Antibody Fv substitutions against a RelE/ParE family toxin

An aspartate in a short helical turn, flanked by strands bearing valines and a tyrosine, marks the site on this target, a bacterial type II toxin-antitoxin system RelE/ParE family toxin. All structures and binding effects are computed with a model rather than measured.

Target sequence: MSYKIVTSANFKRKAKPLIKKYPSIKSELAVLGKEIAENPTQGTSLGQNCYKIRLAIRSKSTGKSGGARVITYVVTADEQVVLLTIYDKKNKANPESGELDQLLNDL

Starting Fv: VH: QVQLVQSGAEVKKPGASVKVSCKASGYTGKLYKMNWMRQAPGQGLEWMGWISFFDGSTKYADKFQGRVTFTLDTSISTAYMELSRLRSDDTAVYYCARSKMPPPYGLVYWGQGTLVTVSS VL: DVVMTQSPLSLPVTLGQPASISCRSSQSLLDRLGDNQLHWYLQKPGQSPQLLIYKASNRASGVPDRFSGSGSGTDFTLKISRVEAEDVGVYYCMQKLRQTVTFGQGTKLEIK

Co-folded model of the target and the binder:
């Protein structure tokens, strides 16, 4: 079944500057959204039904991955995936200790 | 923390409509669904459906499809349930309850209930 | 449509004795992430329902440890190790899978 993709306020806030800096991110997120809808558990598990997904950014240089990370939260009972946050990979590798709990509690 | 406060009891005649409100206060978040249930006297809980505060989408239980309408006023964090063409067997206590993300899952916060009495 | 069936529907218990309530669903409640989407509620006389157990076996905040849940798939059990007077009320199991909700019929627990 195809899951519904919803965006958190935090995701919208974090995505805006990245889209401005790397315009291709908007179309890359649209493609990722369709992929997540069909495979809601893709990516690296972070526990708590959350996943980390790599997003390639074509307006960055190719070869070495310049990319972003998208953190998702899967709600099977509602057949939806919440996009929790997005960040540039070069600025951090993983959410900080406690950040995941805070993102979930703010929903 | 989160409180759900419902509108007061109502007495209605058959054929009328009733609109019950459910106001959320405290930390509420924006990605939840408000569920509606009812309980006839001496009987069990019956799910009527939900409305999403995220996008206003709804799901109605088949039994109530066509007679019930859920709406929102997000500016005051309030959900509404309107049941039309009332019959005497619609006499019940009506509850709102909030789903939660993340744990605990299920319907964590419940309103106090609203008695709707339908009699001639 | 998921049908939820509780037994017994009436449960008179002597104070201090154990109690056990069964809940059976017509379909598996195990989701693709390995969680059972089955929850237990207590409705005390004159009150709104309150969550006791979520996802089959996890106690909600503030619920005494004499309450426990078990089971998977289609068969679930709520146990009270030592019934107290405050445990009187109606117990409901509830499924919440695929965006719908179904309650069991309820089990009325009374002190003999």
């Amino acid at each position: 079944m195809s899951y519904k993709i919803v965006t958190s306020a935090n995701f919208k806030r974090k995505a805006k500057p990245l889209i401005k800096k790397y315009p291709s991110i908007k179309s890359e997120l649209a493609v990722l959204g369709k992929e997540i809808a069909e495979n809601p558990t893709q990516g690296t598990s972070l526990g708590q039904n959350c996943y980390k997904i790599r997003l390639a950014i074509r307006s960055k240089s190719t070869g070495k991955s310049g990319g972003a990370r998208v953190i998702t939260y899967v709600v099977t009972a509602d057949e939806q995936v919440v996009l929790l946050t997005i960040y540039d990979k070069k600025n951090k590798a993983n959410p900080e200790s406690g950040e995941l709990d805070q993102l979930l509690n703010d929903l | 923390q989160v409180q759900l406060v419902q509108s007061g009891a109502e007495v209605k005649k058959p054929g009328a409509s009733v609109k019950v409100s459910c106001k959320a206060s405290g930390y509420t978040g924006k990605l939840y669904k408000m569920n509606w249930m009812r309980q006839a006297p001496g009987q069990g809980l019956e799910w009527m459906g939900w409305i999403s505060f995220f996008d206003g989408s709804t799901k109605y239980a088949d039994k109530f499809q066509g007679r019930v309408t859920f709406t929102l006023d997000t500016s005051i964090s309030t959900a509404y349930m309107e049941l039309s063409r009332l019959r005497s067997d619609d006499t019940a206590v009506y509850y709102c309850a909030r789903s939660k993300m993340p744990p605990p899952y299920g319907l964590v916060y419940w309103g106090q209930g609203t008695l709707v009495t339908v009699s001639s | 449509d998921v049908v939820m069936t509780q037994s017994p529907l009436s449960l008179p218990v002597t104070l201090g004795q154990p109690a056990s309530i069964s809940c059976r669903s017509s379909q598996s409640l195990l989701d693709r992430l390995g969680d059972n989407q089955l929850h237990w509620y207590l409705q005390k006389p004159g009150q709104s329902p309150q969550l006791l157990i979520y996802k089959a076996s996890n106690r909600a905040s503030g619920v005494p440890d004499r309450f426990s849940g078990s089971g998977s798939g289609t068969d679930f059990t709520l146990k009270i190790s030592r019934v107290e007077a405050e445990d009187v009320g109606v117990y409901y199991c509830m499924q919440k899978l695929r965006q719908t909700v179904t309650f069991g019929q309820g089990t009325k627990l009374e002190i003999k």

Binder residues carry the prefix H: (heavy chain) or L: (light chain), and target residues carry none. Numbering is sequential along each chain. Initially, the light chain covers the turn around T76 and A77, H:K33 pairs with the aspartate, D78, and other heavy-chain residues reach the strands and C-terminal end. Each variant is compared with the parent sequence, the best design so far.

H:F54->M with L:R98->W greatly impairs predicted binding. In the parent sequence, H:F54 in CDR-H2 rests on V6, while L:R98 in CDR-L3 only grazes A77 and E79. The variant cannot be placed reliably, so its contacts offer no explanation.

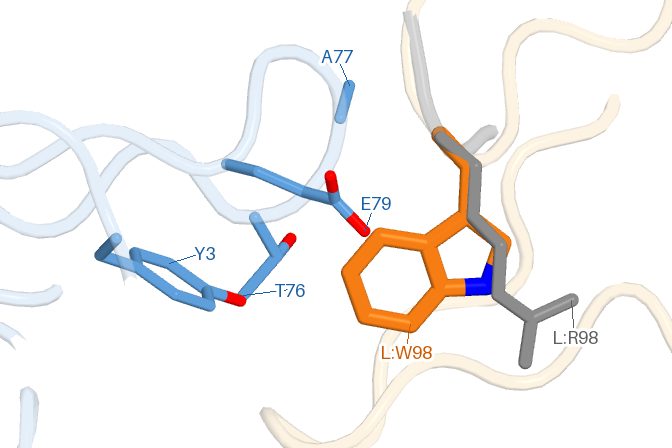
L:R98->W overlaid on the parent pose near Y3, T76, A77 and E79, with the old side chain gray, the new one orange and target residues blue. The close-ups each come from a single predicted structure, whose polar contacts are dashed; the text counts only contacts that most of the models share.

H:L31->R with H:P102->D strongly disfavors binding in the model. The original CDR-H1 leucine lies against S8, and the CDR-H3 proline against L104. No dependable pose emerges, but charges may be poorly accommodated at these packing positions.

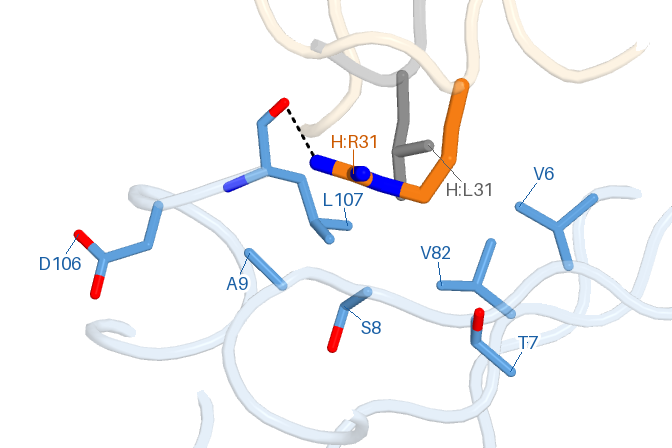
H:L31->R near V6, S8, V82 and L107.

For H:L31->W with L:Q99->Y, predicted binding moves downward. The tryptophan trades S8 for V6, V82 and L107. In CDR-L3, the tyrosine keeps contact with D78 and E79 but loses the glutamine's backbone hydrogen bond to A77, and H:Y105 loses its bond to Y73. The added packing apparently fails to compensate.

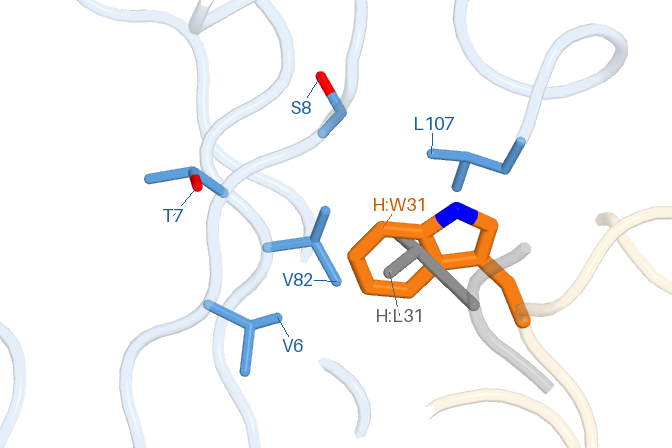
H:L31->W near V6, S8, V82 and L107.

The variant H:Y105->P with L:Q37->W shows a large loss in computed affinity. Proline cannot supply the tyrosine's hydrogen bond to Y73, and tryptophan adds bulk where CDR-L1 lightly brushes T76 and A77. Either could matter, but the variant's pose is uncertain.

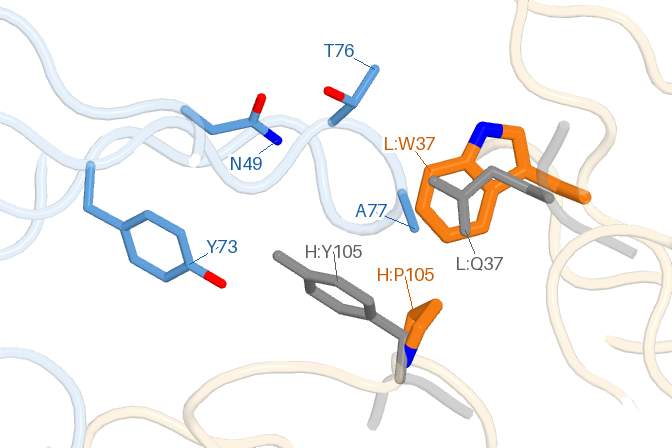
L:Q37->W and H:Y105->P with N49, Y73, T76 and A77.

With L:D31->L and L:K96->V applied, binding is expected to be much reduced. L:D31 originally packs against T76 and hydrogen-bonds to it, while L:K96 lies on A77. No reliable pose results, though losing a polar group and shortening the lysine plausibly loosen the hold on the turn.

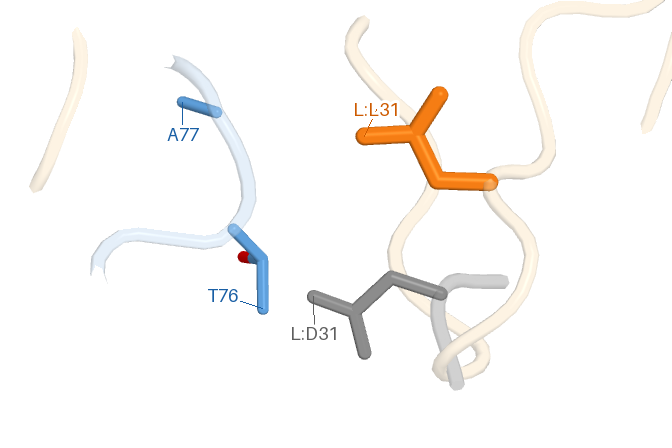
L:D31->L beside T76 and A77.

H:F54->V with L:Q99->R impairs predicted binding. The arginine keeps the A77 backbone bond and forms a salt bridge with E79. The valine, however, touches L107 instead of V6, and CDR-H1 loses its contacts with D106 and S8. These heavy-chain losses may outweigh the new charge pair.

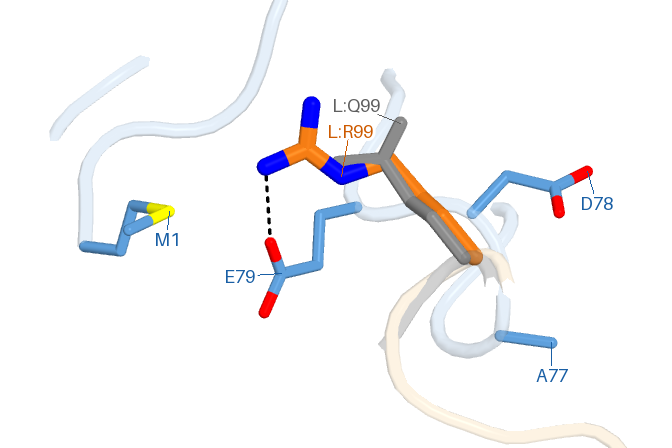
L:Q99->R beside A77, D78 and E79.

H:D55->N with H:M101->I disfavors modelled binding. The neutral asparagine gives up the salt bridge to K4, and the branched isoleucine reaches only L107, whereas methionine also covers Y73 and V75. A new salt bridge from L:R98 to E79 seems insufficient to offset this, and the starting design remains the parent sequence.

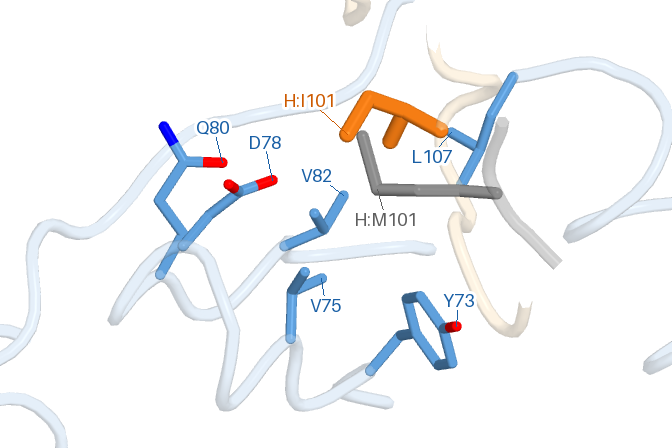
H:M101->I near Y73, V75, V82 and L107.

For H:P102->V with L:K96->R, predicted binding moves upward, and both substitutions are carried forward. Valine preserves the packing against L104, while neighboring H:M101 exchanges its packing on Y73 for a backbone hydrogen bond. Arginine still lies on A77 and adds a salt bridge to D78. Its longer reach probably suits this aspartate, although the two substitutions are not tested separately.

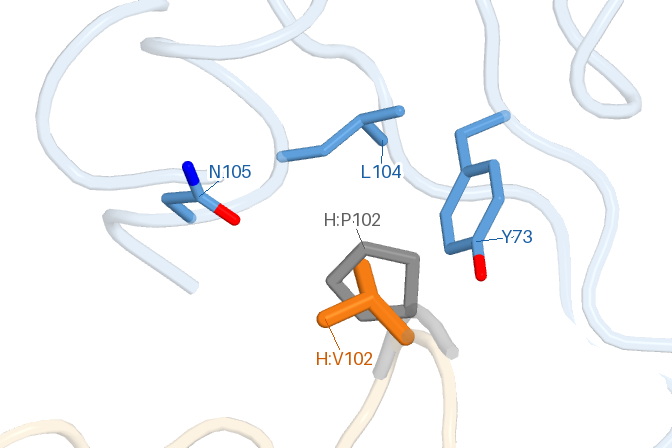
H:P102->V near Y73, L104 and N105.

The variant H:F54->Y with L:Q99->N shows a gain in computed affinity and becomes the parent sequence. Tyrosine keeps a ring on V6 and adds hydrogen bonds to the backbone and side chain of T7. The shorter asparagine retains the A77 bond and D78 packing, exchanging its E79 contacts for a bond to the D78 backbone. Both appear to refine the polar fit while preserving existing anchors.

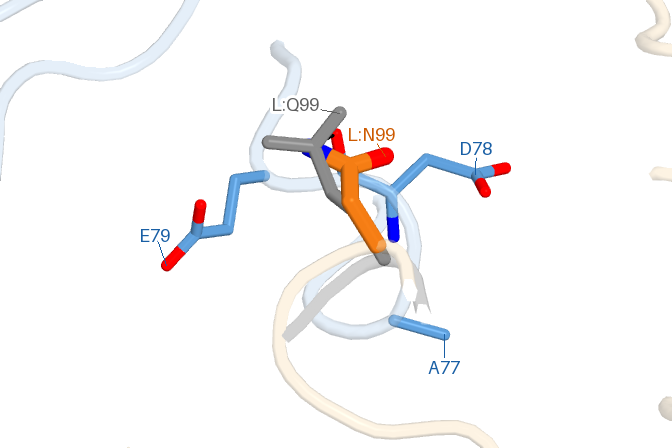
L:Q99->N beside A77, D78 and E79.

With H:P103->G and L:Q37->L applied, binding is predicted to be enhanced, and both join the parent sequence. Leucine replaces a hydrogen bond to T76 with nonpolar packing against A77. The proline has no stable contact and the glycine only skims Y73, V75 and D78, so any contribution may come from letting CDR-H3 resettle. Consistent with this, the backbone bond to Y73 passes from H:M101 to H:V102, which leaves L104, while H:L31 takes over from H:M101 on L107.

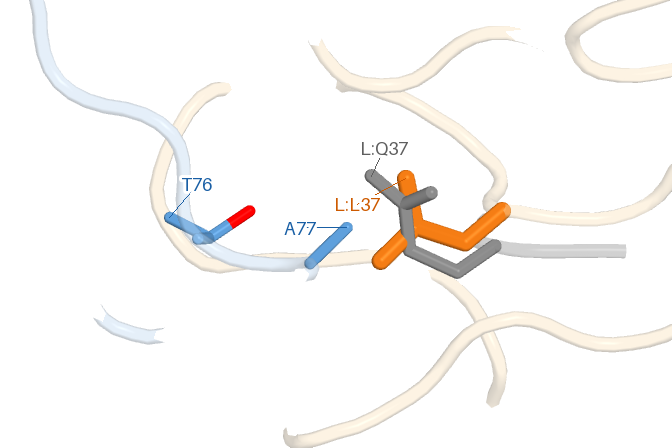
L:Q37->L beside T76 and A77.

H:M101->L with L:N99->G impairs predicted binding. Leucine gains L107 packing and a backbone bond to Y73 where methionine now makes only marginal contact, but H:V102 loses its own Y73 bond. Glycine keeps the A77 backbone bond while dropping the asparagine's contacts with D78 and, in this parent sequence, E79. A side chain at L:99 therefore seems useful.

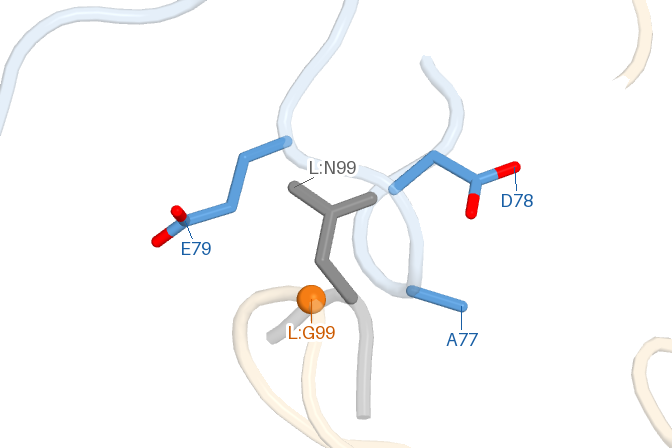
L:N99->G beside A77, D78 and E79.

H:Y27->E with L:D31->T strongly disfavors binding in the model. The CDR-H1 tyrosine bonds to the D106 backbone and rests on L107, whereas glutamate makes no lasting contact, perhaps because D106 is also acidic. Threonine still touches T76 but lacks the aspartate's hydrogen bond, and adjacent L:R32 loses its packing against P40 and T76.

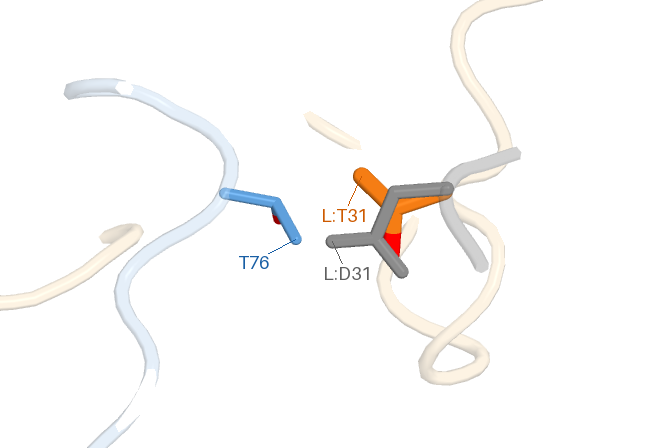
L:D31->T beside T76.

For H:L31->Q with H:S57->W, predicted binding moves sharply downward. The leucine sits against V82 and L107, and the CDR-H2 serine scarcely reaches K4. With no trustworthy pose, a polar amide on a hydrophobic patch and crowding by tryptophan remain only possible causes.

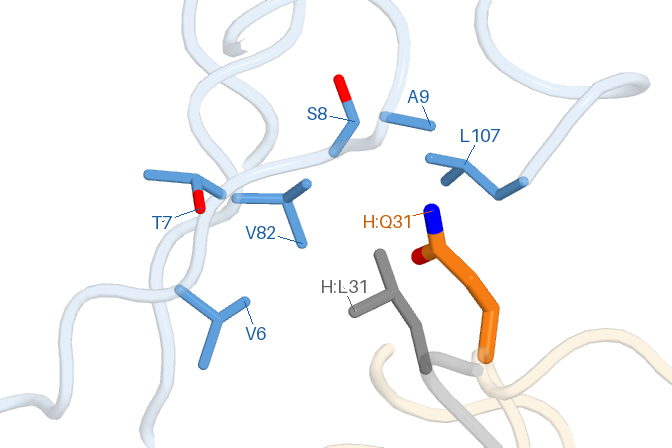
H:L31->Q overlaid on the parent pose near V6, S8, V82 and L107.

The variant H:Y27->M with H:V102->I shows a loss in computed affinity. Methionine keeps neither of the tyrosine's contacts with D106 and L107, suggesting that hydrophobicity alone is insufficient there. Isoleucine packs against Y73 but loses the valine's backbone bond to it and the contact with L107.

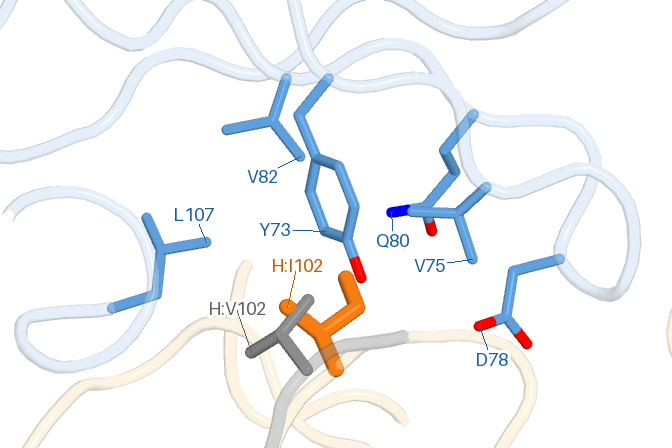
H:V102->I near Y73, V75, V82 and L107.

With H:Y54->W and L:L37->W applied, binding is expected to be reduced. H:W54 covers V6 and T7 without the tyrosine's hydrogen bonds, while L:W37 keeps A77 and adds a bond to T76. Other contacts appear, but H:Y27 loses its D106 bond, H:L31 leaves L107 and H:K33 no longer packs against D78. The larger rings may shift how the Fv sits.

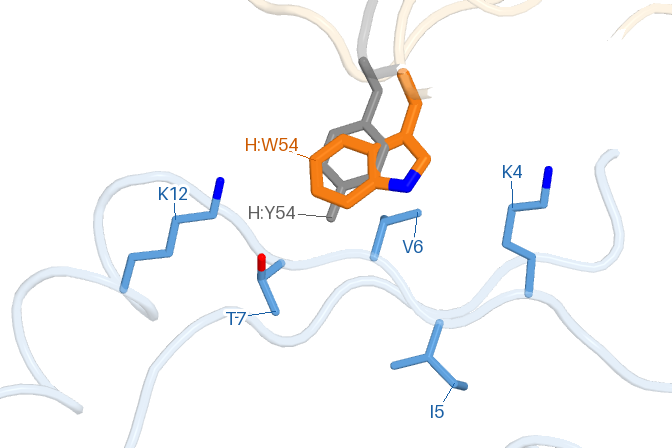
H:Y54->W near K4, V6, T7 and K12.

H:V102->P with L:L33->N greatly impairs predicted binding. Proline keeps the valine's contacts with Y73 and L107. In CDR-L1, asparagine replaces packing against N49, V74 and T76 with hydrogen bonds to N49 and T76, while L:D31 loses its T76 bond and H:Y54 its bond to the T7 side chain. Lost nonpolar cover over V74 is a plausible cause, though proline may also contribute.

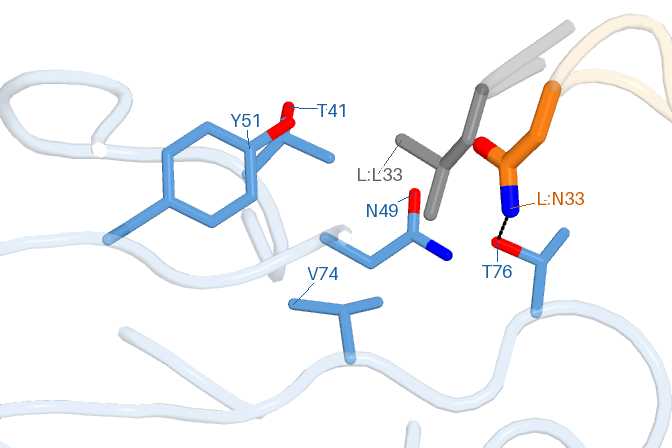
L:L33->N near T41, N49, V74 and T76.

The best design overall carries H:F54->Y, H:P102->V, H:P103->G, L:Q37->L, L:K96->R and L:Q99->N. Its predicted binding is far better than that of the starting Fv, and its interface is modelled with confidence.

Final Fv: VH: QVQLVQSGAEVKKPGASVKVSCKASGYTGKLYKMNWMRQAPGQGLEWMGWISFYDGSTKYADKFQGRVTFTLDTSISTAYMELSRLRSDDTAVYYCARSKMVGPYGLVYWGQGTLVTVSS VL: DVVMTQSPLSLPVTLGQPASISCRSSQSLLDRLGDNLLHWYLQKPGQSPQLLIYKASNRASGVPDRFSGSGSGTDFTLKISRVEAEDVGVYYCMQRLRNTVTFGQGTKLEIK

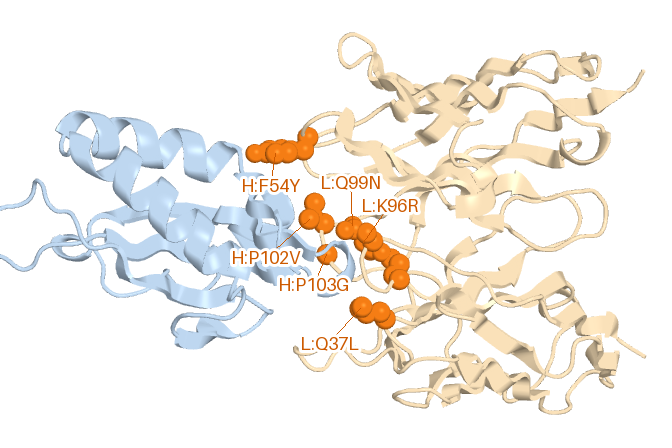
The final complex, with the target pale blue, the binder pale orange and side chains that differ from the start as orange spheres.

Because every substitution is made in a pair, preferences at single positions are inferences. Around the helical turn, the predictions favor positive side chains facing D78 (H:K33 and L:R96), leucines at L:33 and L:37 over V74 and A77, an aspartate at L:31 bonding to T76, and a short amide at L:99. Along the first strand, they favor tyrosine at H:54, whose ring and hydroxyl suit V6 and T7, and an acid at H:55 opposite K4. Toward Y73 and the C-terminal end, they favor H:Y27, H:L31 and a compact valine at H:102 followed by glycine. They disfavor variants that put polar or charged groups on the hydrophobic patches, remove the hydrogen bond from L:31 to T76 or from L:99 to A77, or introduce tryptophan at the positions tested.